The target is a bacterial putative transcriptional regulator with C-terminal CBS domains, possibly just one domain of it.

Target sequence: MSIAFEKLKARLLANPKVKAEYDALAPEFEIAAELLRARLRAGLSQAELAARMGTSQSTIARLENGQTLPSTKTLLRFAEATGSKMHVRLSAA

Starting antibody Fv, with heavy chain (HC) and light chain (LC) each numbered sequentially: VH: QVQLVQSGAEVKKPGASVKVSCKASGYTFTDYLMHWVRQAPGQGLEWIGKIIPQLGVTHFNQKFEDRATLTVDRSTSTVYMELSSLRSEDTAVYYCAKLSYIGGNYWGQGTTVTVSS VL: DIQMTQSPSSLSASVGDRVTITCRTSGNIGKELAWYQQKPGKAPKLLIYNINKLADAVPSRFSGSGSGTDYTLTISSLQPEDFATYYCQHDWLPPSTFGGGTKVEIK

Here is the predicted structure of the unmutated complex.
């Protein structure tokens, strides 16, 4: 697990409103950080979010730790369950 | 059996603070949110806020955001609600509650806080 | 923030009556709508969760319905133990809010 990702998780857990910095993260950890942020913003436990999404708590844990790259469908379900909007941008390197 | 047991009644003067405890038993404490709700005499239910006990992350009703603090002691499965700068209109019964249906819905017995000059 | 407007604020009814209580929301709450019963001196008790799902040990005379911004609690045949105050509540996104309550009194 990325050291930069663990530091970002700790900051988000301390203050869910903290501005996220993704410059040092691989894409799977950037996604995981955004998912964690969305759940914390929605004020949900992993169990509650899993129930809203019709999935398991362990699935939520794997997504939030960057262990599974979610499909676009999974991202949409996560966004809907947390009252979030999904926007995708691909920027020039 | 699931139980939420709250600390006893409090009498406070305006400007003081109160700290109410809520000890949970009979379920996995860190898996579910704990909510705080109050009810002034003859009035309806008013949501104060909630805490994610696993993480310590909190959310508040804007009305209480500058005066309320929620904390957790995971080793004793206890949540604390502290309300500062008390006013007479803070006189109420304060409840902790596990509001999620997942794993059951449970309420503490209530803690009466009286604020009088 | 989502406001919950509950009506009526009180009603009088007889045992055996059909009772309908409504709750209107100021915005989208997904399926996160619950109904609670409260008797004097006691903590609230969950009746209905997720709009229309009956909580454990709650009699089948209680039912919930609704969608969008309009929700209803129905008691099909009022019993003596049903004289209480009823609250709707959303728990979609923070802050959670309760309706103002409906006191159901004996006629």
């Amino acid at each position: 697990m990325s050291i930069a990702f663990e530091k970002l998780k700790a900051r988000l857990l301390a203050n869910p409103k903290v501005k996220a910095e993704y410059d040092a993260l691989a894409p799977e950890f950037e996604i995981a950080a955004e998912l964690l942020r969305a759940r914390l913003r929605a004020g949900l436990s992993q169990a509650e979010l899993a129930a809203r999404m019709g999935t398991s708590q362990s699935t939520i844990a794997r997504l939030e730790n960057g262990q599974t790259l979610p499909s676009t469908k999974t991202l949409l379900r996560f966004a809907e369950a947390t009252g979030s909007k999904m926007h995708v941008r691909l920027s020039a390197a | 059996q699931v139980q939420l047991v709250q600390s006893g009644a409090e009498v406070k003067k305006p400007g003081a603070s109160v700290k109410v405890s809520c000890k949970a038993s009979g379920y996995t404490f860190t898996d579910y949110l704990m909510h705080w709700v109050r009810q002034a005499p003859g009035q309806g239910l008013e949501w104060i806020g909630k805490i994610i006990p696993q993480l310590g992350v909190t959310h508040f009703n804007q009305k209480f955001e500058d005066r309320a603090t929620l904390t957790v002691d995971r080793s004793t499965s206890t949540v604390y609600m502290e309300l500062s700068s008390l006013r007479s209109e803070d006189t109420a019964v304060y409840y902790c509650a596990k509001l999620s249906y997942i794993g059951g819905n449970y309420w503490g017995q209530g803690t009466t806080v009286t604020v009088s000059s | 923030d989502i406001q919950m407007t509950q009506s009526p604020s009180s009603l009088s009814a007889s045992v055996g009556d059909r009772v309908t209580i409504t709750c209107r929301t100021s915005g989208n709450i997904g399926k996160e709508l619950a109904w609670y019963q409260q008797k004097p001196g006691k903590a609230p008790k969950l009746l209905i969760y997720n709009i229309n799902k009956l909580a454990d040990a709650v009699p089948s005379r209680f039912s919930g319905s609704g969608s969008g911004t309009d929700y209803t609690l129905t008691i099909s045949s009022l019993q003596p133990e049903d004289f209480a105050t009823y609250y709707c509540q959303h728990d979609w996104l923070p802050p959670s809010t309760f309706g103002g309550g409906t006191k159901v009194e004996i006629k």

Every structure and binding outcome here is a prediction, with no experimental measurement behind it.

The binder bearing HC L55V, HC H59Y and LC L93E is predicted to stick to the target far worse than the starting design, which remains the incumbent. HC V55 still rests on target L13, but HC Y59 keeps the hydrogen bond to the target's L40 backbone while losing the one to R41. LC E93 only grazes target A42, where leucine lay against A42 and G83; a charge probably suits that small patch poorly. The whole pose also shifts.

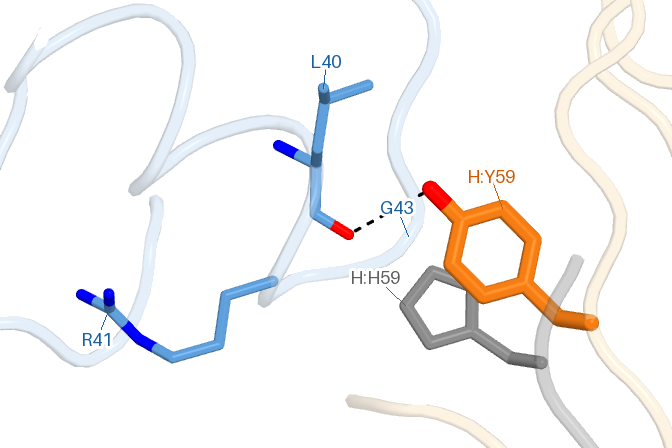
HC H59Y beside target L40, R41 and G43, with the old side chain gray, the new one orange and target residues blue, as in all close-ups. Each close-up shows one of several predicted models, with close polar atoms joined by dashes; the text counts only contacts that most of the models share.

All told, the variant with HC I102V and LC E32Y is predicted to bind more strongly, and it becomes the incumbent. The shorter HC V102 withdraws from target E48 and just brushes A47 and A51. LC Y32 gives up a salt bridge to target R52 but still lies against it. An aromatic ring can pair well with arginine, which may compensate, though neither mutation is tested alone.

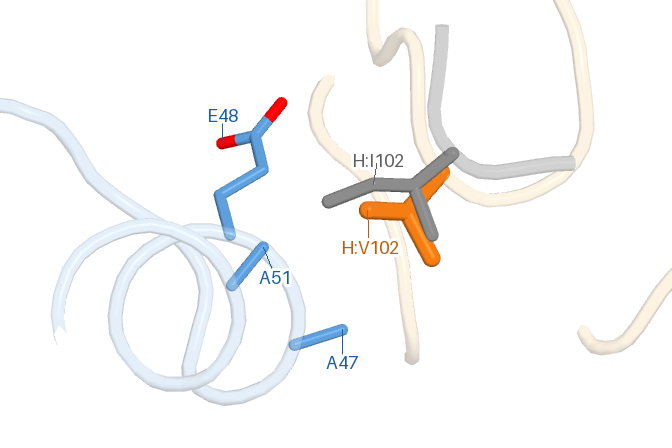
HC I102V near target A47, E48 and A51.

The predicted outcome of HC V102K, LC Y32L and LC W92Y is a large loss of binding. No reliable complex emerges, so the new contacts are unknown. In the incumbent, LC Y32 and LC W92 both touch target R52, and the tryptophan also covers A81 and G83. Shrinking both side chains may undo this cluster.

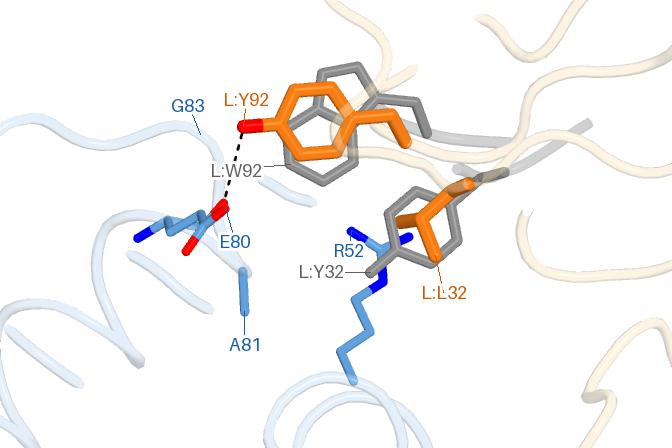
LC W92Y and LC Y32L with target R52, E80, A81 and G83.

With HC V57W, LC Y32Q and LC P94L, the binder is expected to hold the target far worse than the incumbent does, and again its placement is uncertain. HC V57 and LC P94 sat against target L40 and A42, respectively. Larger replacements may not fit there, and glutamine offers target R52 no ring.

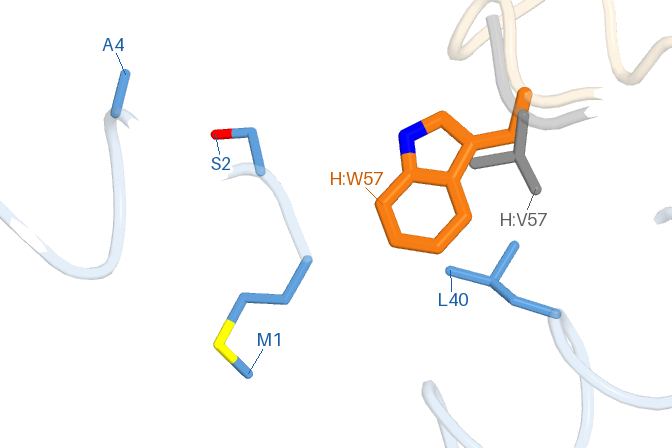
HC V57W with target M1, S2, A4 and L40.

Overall, the HC L55V, HC S100I and LC Y32F variant binds more weakly in the prediction. HC V55 nearly loses touch with target L40, while HC I100 and LC F32 keep their contacts with target E48 and R52. Both of the latter mutations remove a hydroxyl beside a charged residue, a possible cost that the contacts do not confirm.

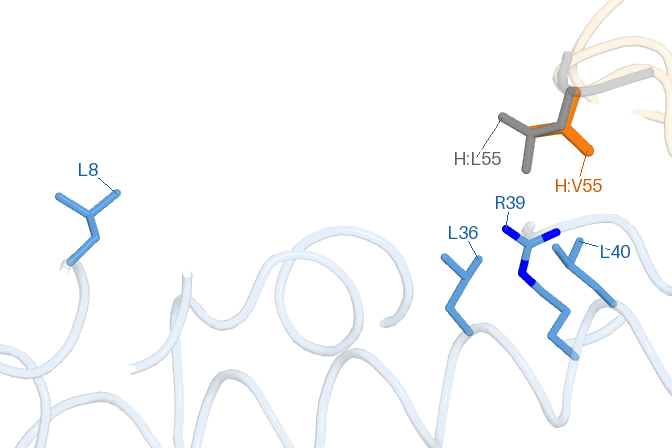
HC L55V among target L8, L36, R39 and L40.

The computed result of HC D31S, HC Q54D and HC S100D is a loss of binding. HC D31 hydrogen-bonded to target Q57 and, through its backbone, to S45; serine merely skims them. HC D54 loses a faint contact with target R39. HC D100 puts a negative charge beside target E48, which now also lies near LC D91, so repulsion is a plausible cause.

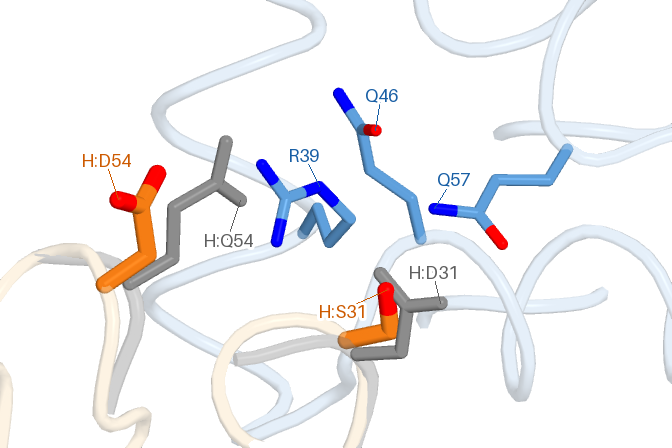
HC D31S and HC Q54D with target R39, Q46 and Q57.

The binder carrying LC D91N and LC L93P is predicted to attach far less well than the incumbent, and no dependable structure is obtained. The LC D91 backbone had bonded to target R52, and LC L93 had touched target A42. A new proline directly before LC P94 could distort the loop presenting both.

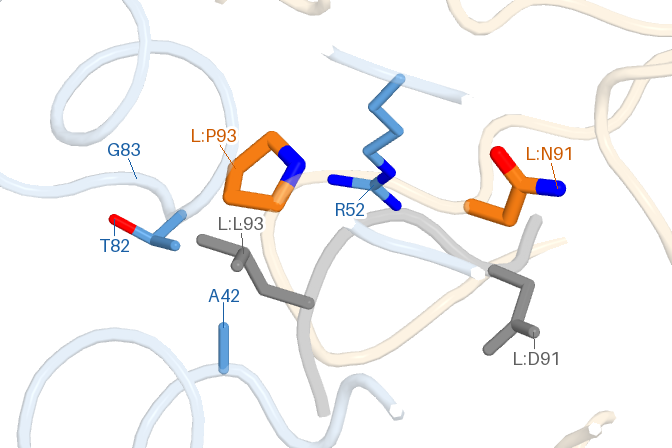
LC L93P and LC D91N with target A42, R52, T82 and G83.

Taken together, HC D31Y and LC L93Y make a variant predicted to bind much more weakly. HC Y31 keeps its backbone bond to target S45 but trades the Q57 hydrogen bond for simple contact. LC Y93 still meets target A42, and further contacts appear elsewhere. These changes do little to explain so large a drop.

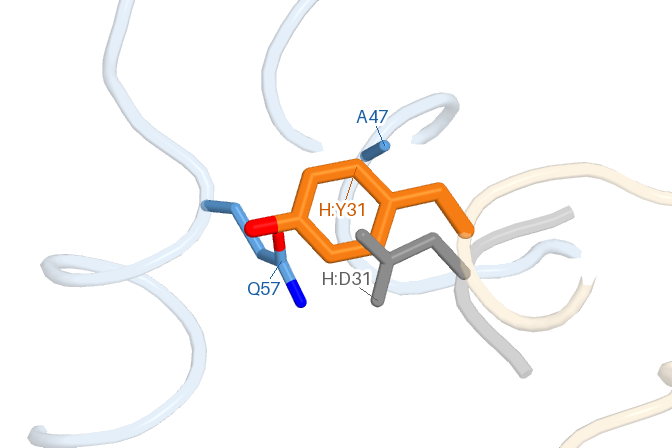
HC D31Y beside target A47 and Q57.

For HC D31Q, HC I52V and HC T58L, the modelled outcome is a steep loss of binding. HC Q31 also touches target Q57 without bonding to it, and HC position 58 stays off the target. HC V52 hardly reaches target L40, whereas isoleucine fitted against L40 and G43, so the missing methyl group may matter. HC H59 also loses its bond to the target's R41 backbone.

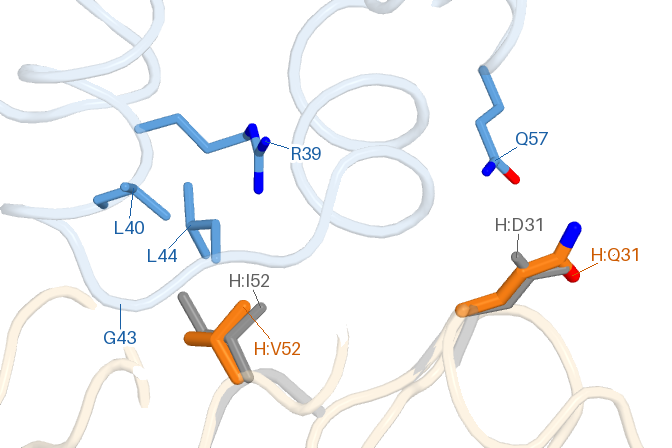
HC D31Q and HC I52V with target R39, L40, G43, L44 and Q57.

The binder bearing HC L33S, HC P53T and HC N105H is predicted to stick better than the incumbent, and takes its place. HC L33 lay across target G43, L44, S45 and E48. Serine instead hydrogen-bonds to E48 through both side chain and backbone, while HC I52 picks up contact with target L44. Giving the carboxylate a polar partner is the likeliest benefit, although indirect effects from HC T53 and HC H105, both off the target, cannot be excluded.

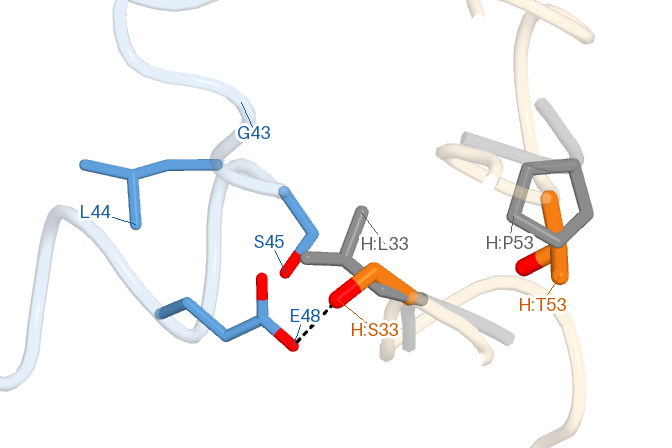
HC L33S with target G43, L44, S45 and E48.

All told, the HC L55G and LC L93G variant is expected to bind more weakly. HC G55 leaves target L40, and LC G93 retains only a trace of the leucine's contact with target A42 and none with G83. Glycine removes nonpolar surface and may also loosen both loops.

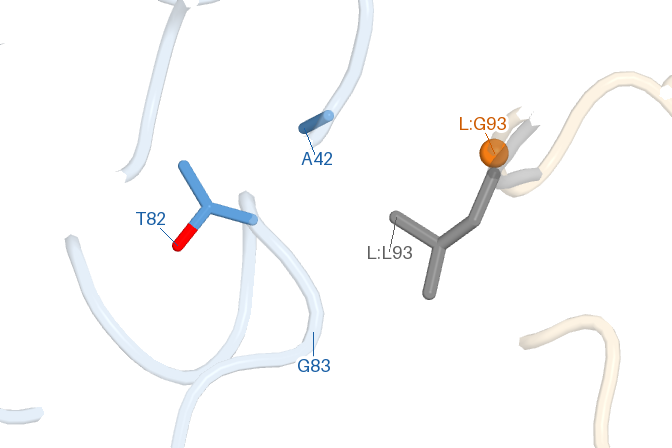
LC L93G near target A42, T82 and G83.

The outcome of HC S33Y, LC Y32W and LC W92M is a large predicted loss of binding, with no trustworthy model of the complex. The mutations replace the serine that bonded to target E48 and both aromatic residues around target R52, so either site could be responsible.

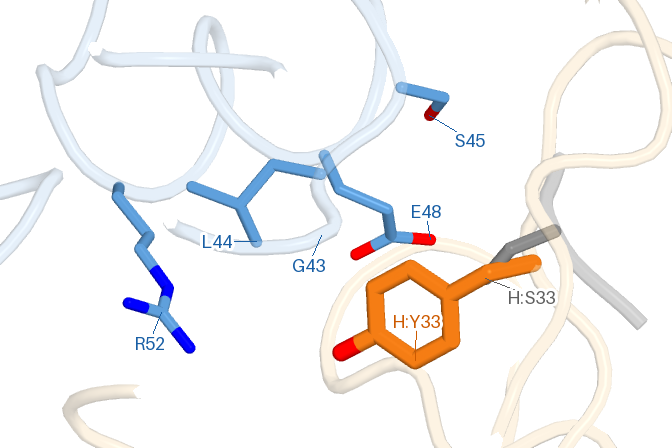
HC S33Y with target G43, L44, S45, E48 and R52.

Carrying HC Y32S, HC H59W and LC P94F, the binder is modelled as gripping far worse than the incumbent. HC S32 loses the tyrosine's contact with target A47. HC W59 keeps the bond to the target's L40 backbone but touches M1 in place of R41, and LC F94 only grazes target M1, R41 and A42. HC I52 comes away from target L40 and G43, suggesting that the larger rings prevent a close fit.

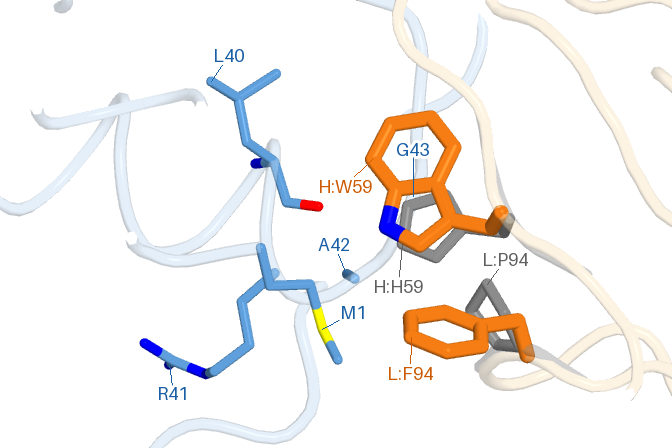
HC H59W and LC P94F with target M1, L40, R41, A42 and G43, the old binder laid onto the new pose.

On balance, the HC D31S, HC L55V and LC G30K variant is predicted to bind more strongly, making it the new incumbent. HC S31 keeps the backbone bond to target S45 but drops the Q57 bond, HC V55 just brushes target L40, and LC K30 makes no lasting contact. The contacts do not explain the gain. Both HC mutations appeared earlier in losing variants, a reminder that a group's outcome is no verdict on each member.

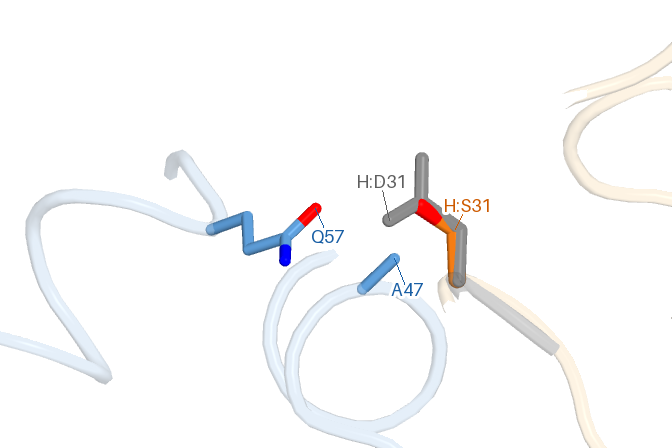
HC D31S near target A47 and Q57.

The predicted effect of HC S33K, HC V57I and LC W92Q is a sharp loss of binding. HC K33 exchanges hydrogen bonds for a salt bridge with target E48, but HC I52 loses target L44 and S45, and HC S100 loses E48, perhaps through crowding. HC I57 still meets target L40. LC Q92 preserves the backbone bond to target R52 but none of the tryptophan's packing against R52, A81 and G83.

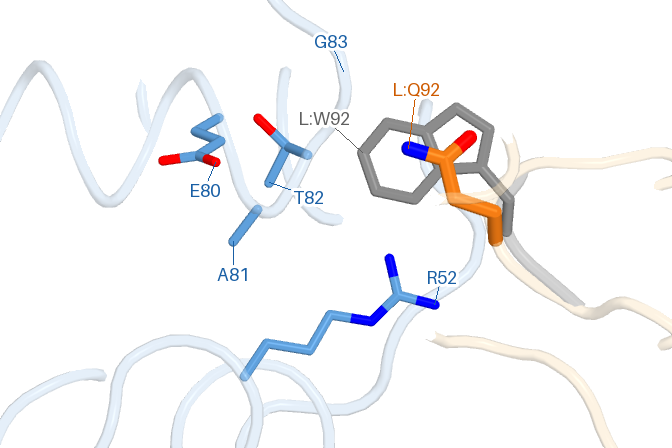
LC W92Q with target R52, E80, A81, T82 and G83.

The binder bearing HC Q54V, HC S100V and LC P94V is predicted to stick far worse than the incumbent. HC V54 loses a marginal contact with target Q46, and HC V100 meets target E48 with no hydroxyl to offer. LC V94 only skims target A42 and G43, where proline sat closely and may have held the loop in shape.

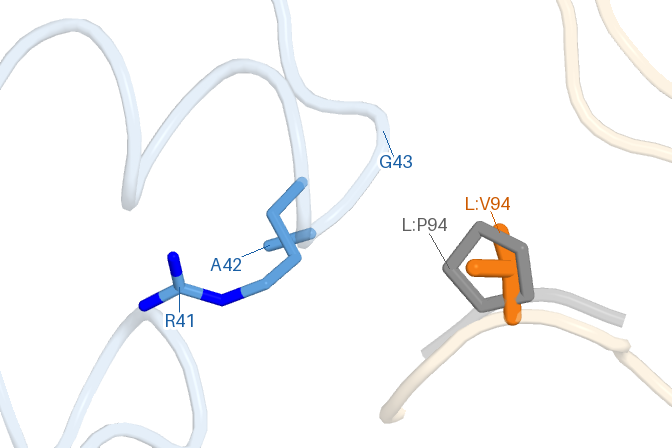
LC P94V with target R41, A42 and G43.

The best design overall carries HC D31S, L33S, P53T, L55V, I102V and N105H, with LC G30K and E32Y. It is predicted to bind far better than the starting design, through a confidently modelled interface.

Final sequence: VH: QVQLVQSGAEVKKPGASVKVSCKASGYTFTSYSMHWVRQAPGQGLEWIGKIITQVGVTHFNQKFEDRATLTVDRSTSTVYMELSSLRSEDTAVYYCAKLSYVGGHYWGQGTTVTVSS VL: DIQMTQSPSSLSASVGDRVTITCRTSGNIKKYLAWYQQKPGKAPKLLIYNINKLADAVPSRFSGSGSGTDYTLTISSLQPEDFATYYCQHDWLPPSTFGGGTKVEIK

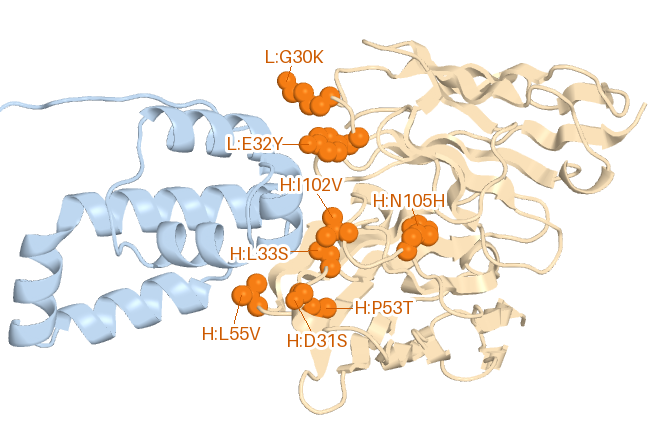
The whole final complex, target pale blue and binder pale orange, with side chains that differ from the start as orange spheres.

Because mutations came in groups, the preferences at single positions are inferences. Along the target's helix end and loop from L40 to S45, the predictions favor a close fit: nonpolar HC I52, HC V57, LC L93 and LC P94, with HC K50 and HC H59 hydrogen-bonding to the target backbone and the HC S31 backbone bonding to target S45. Around target E48 they favor small hydroxyl-bearing residues, HC S33 and HC S100, with a compact HC V102 against target A51. At target R52 they favor the aromatic LC Y32 and LC W92, the latter extending over target A81 and G83, plus backbone bonds from LC D91 and LC W92.

The predictions argue against added negative charge near target E48, bulkier residues at HC 33, 57 or 59, and replacing LC W92, LC L93 or LC P94. They also give little reason to chase salt bridges: one was given up in an improved variant, and another was gained in a much poorer one.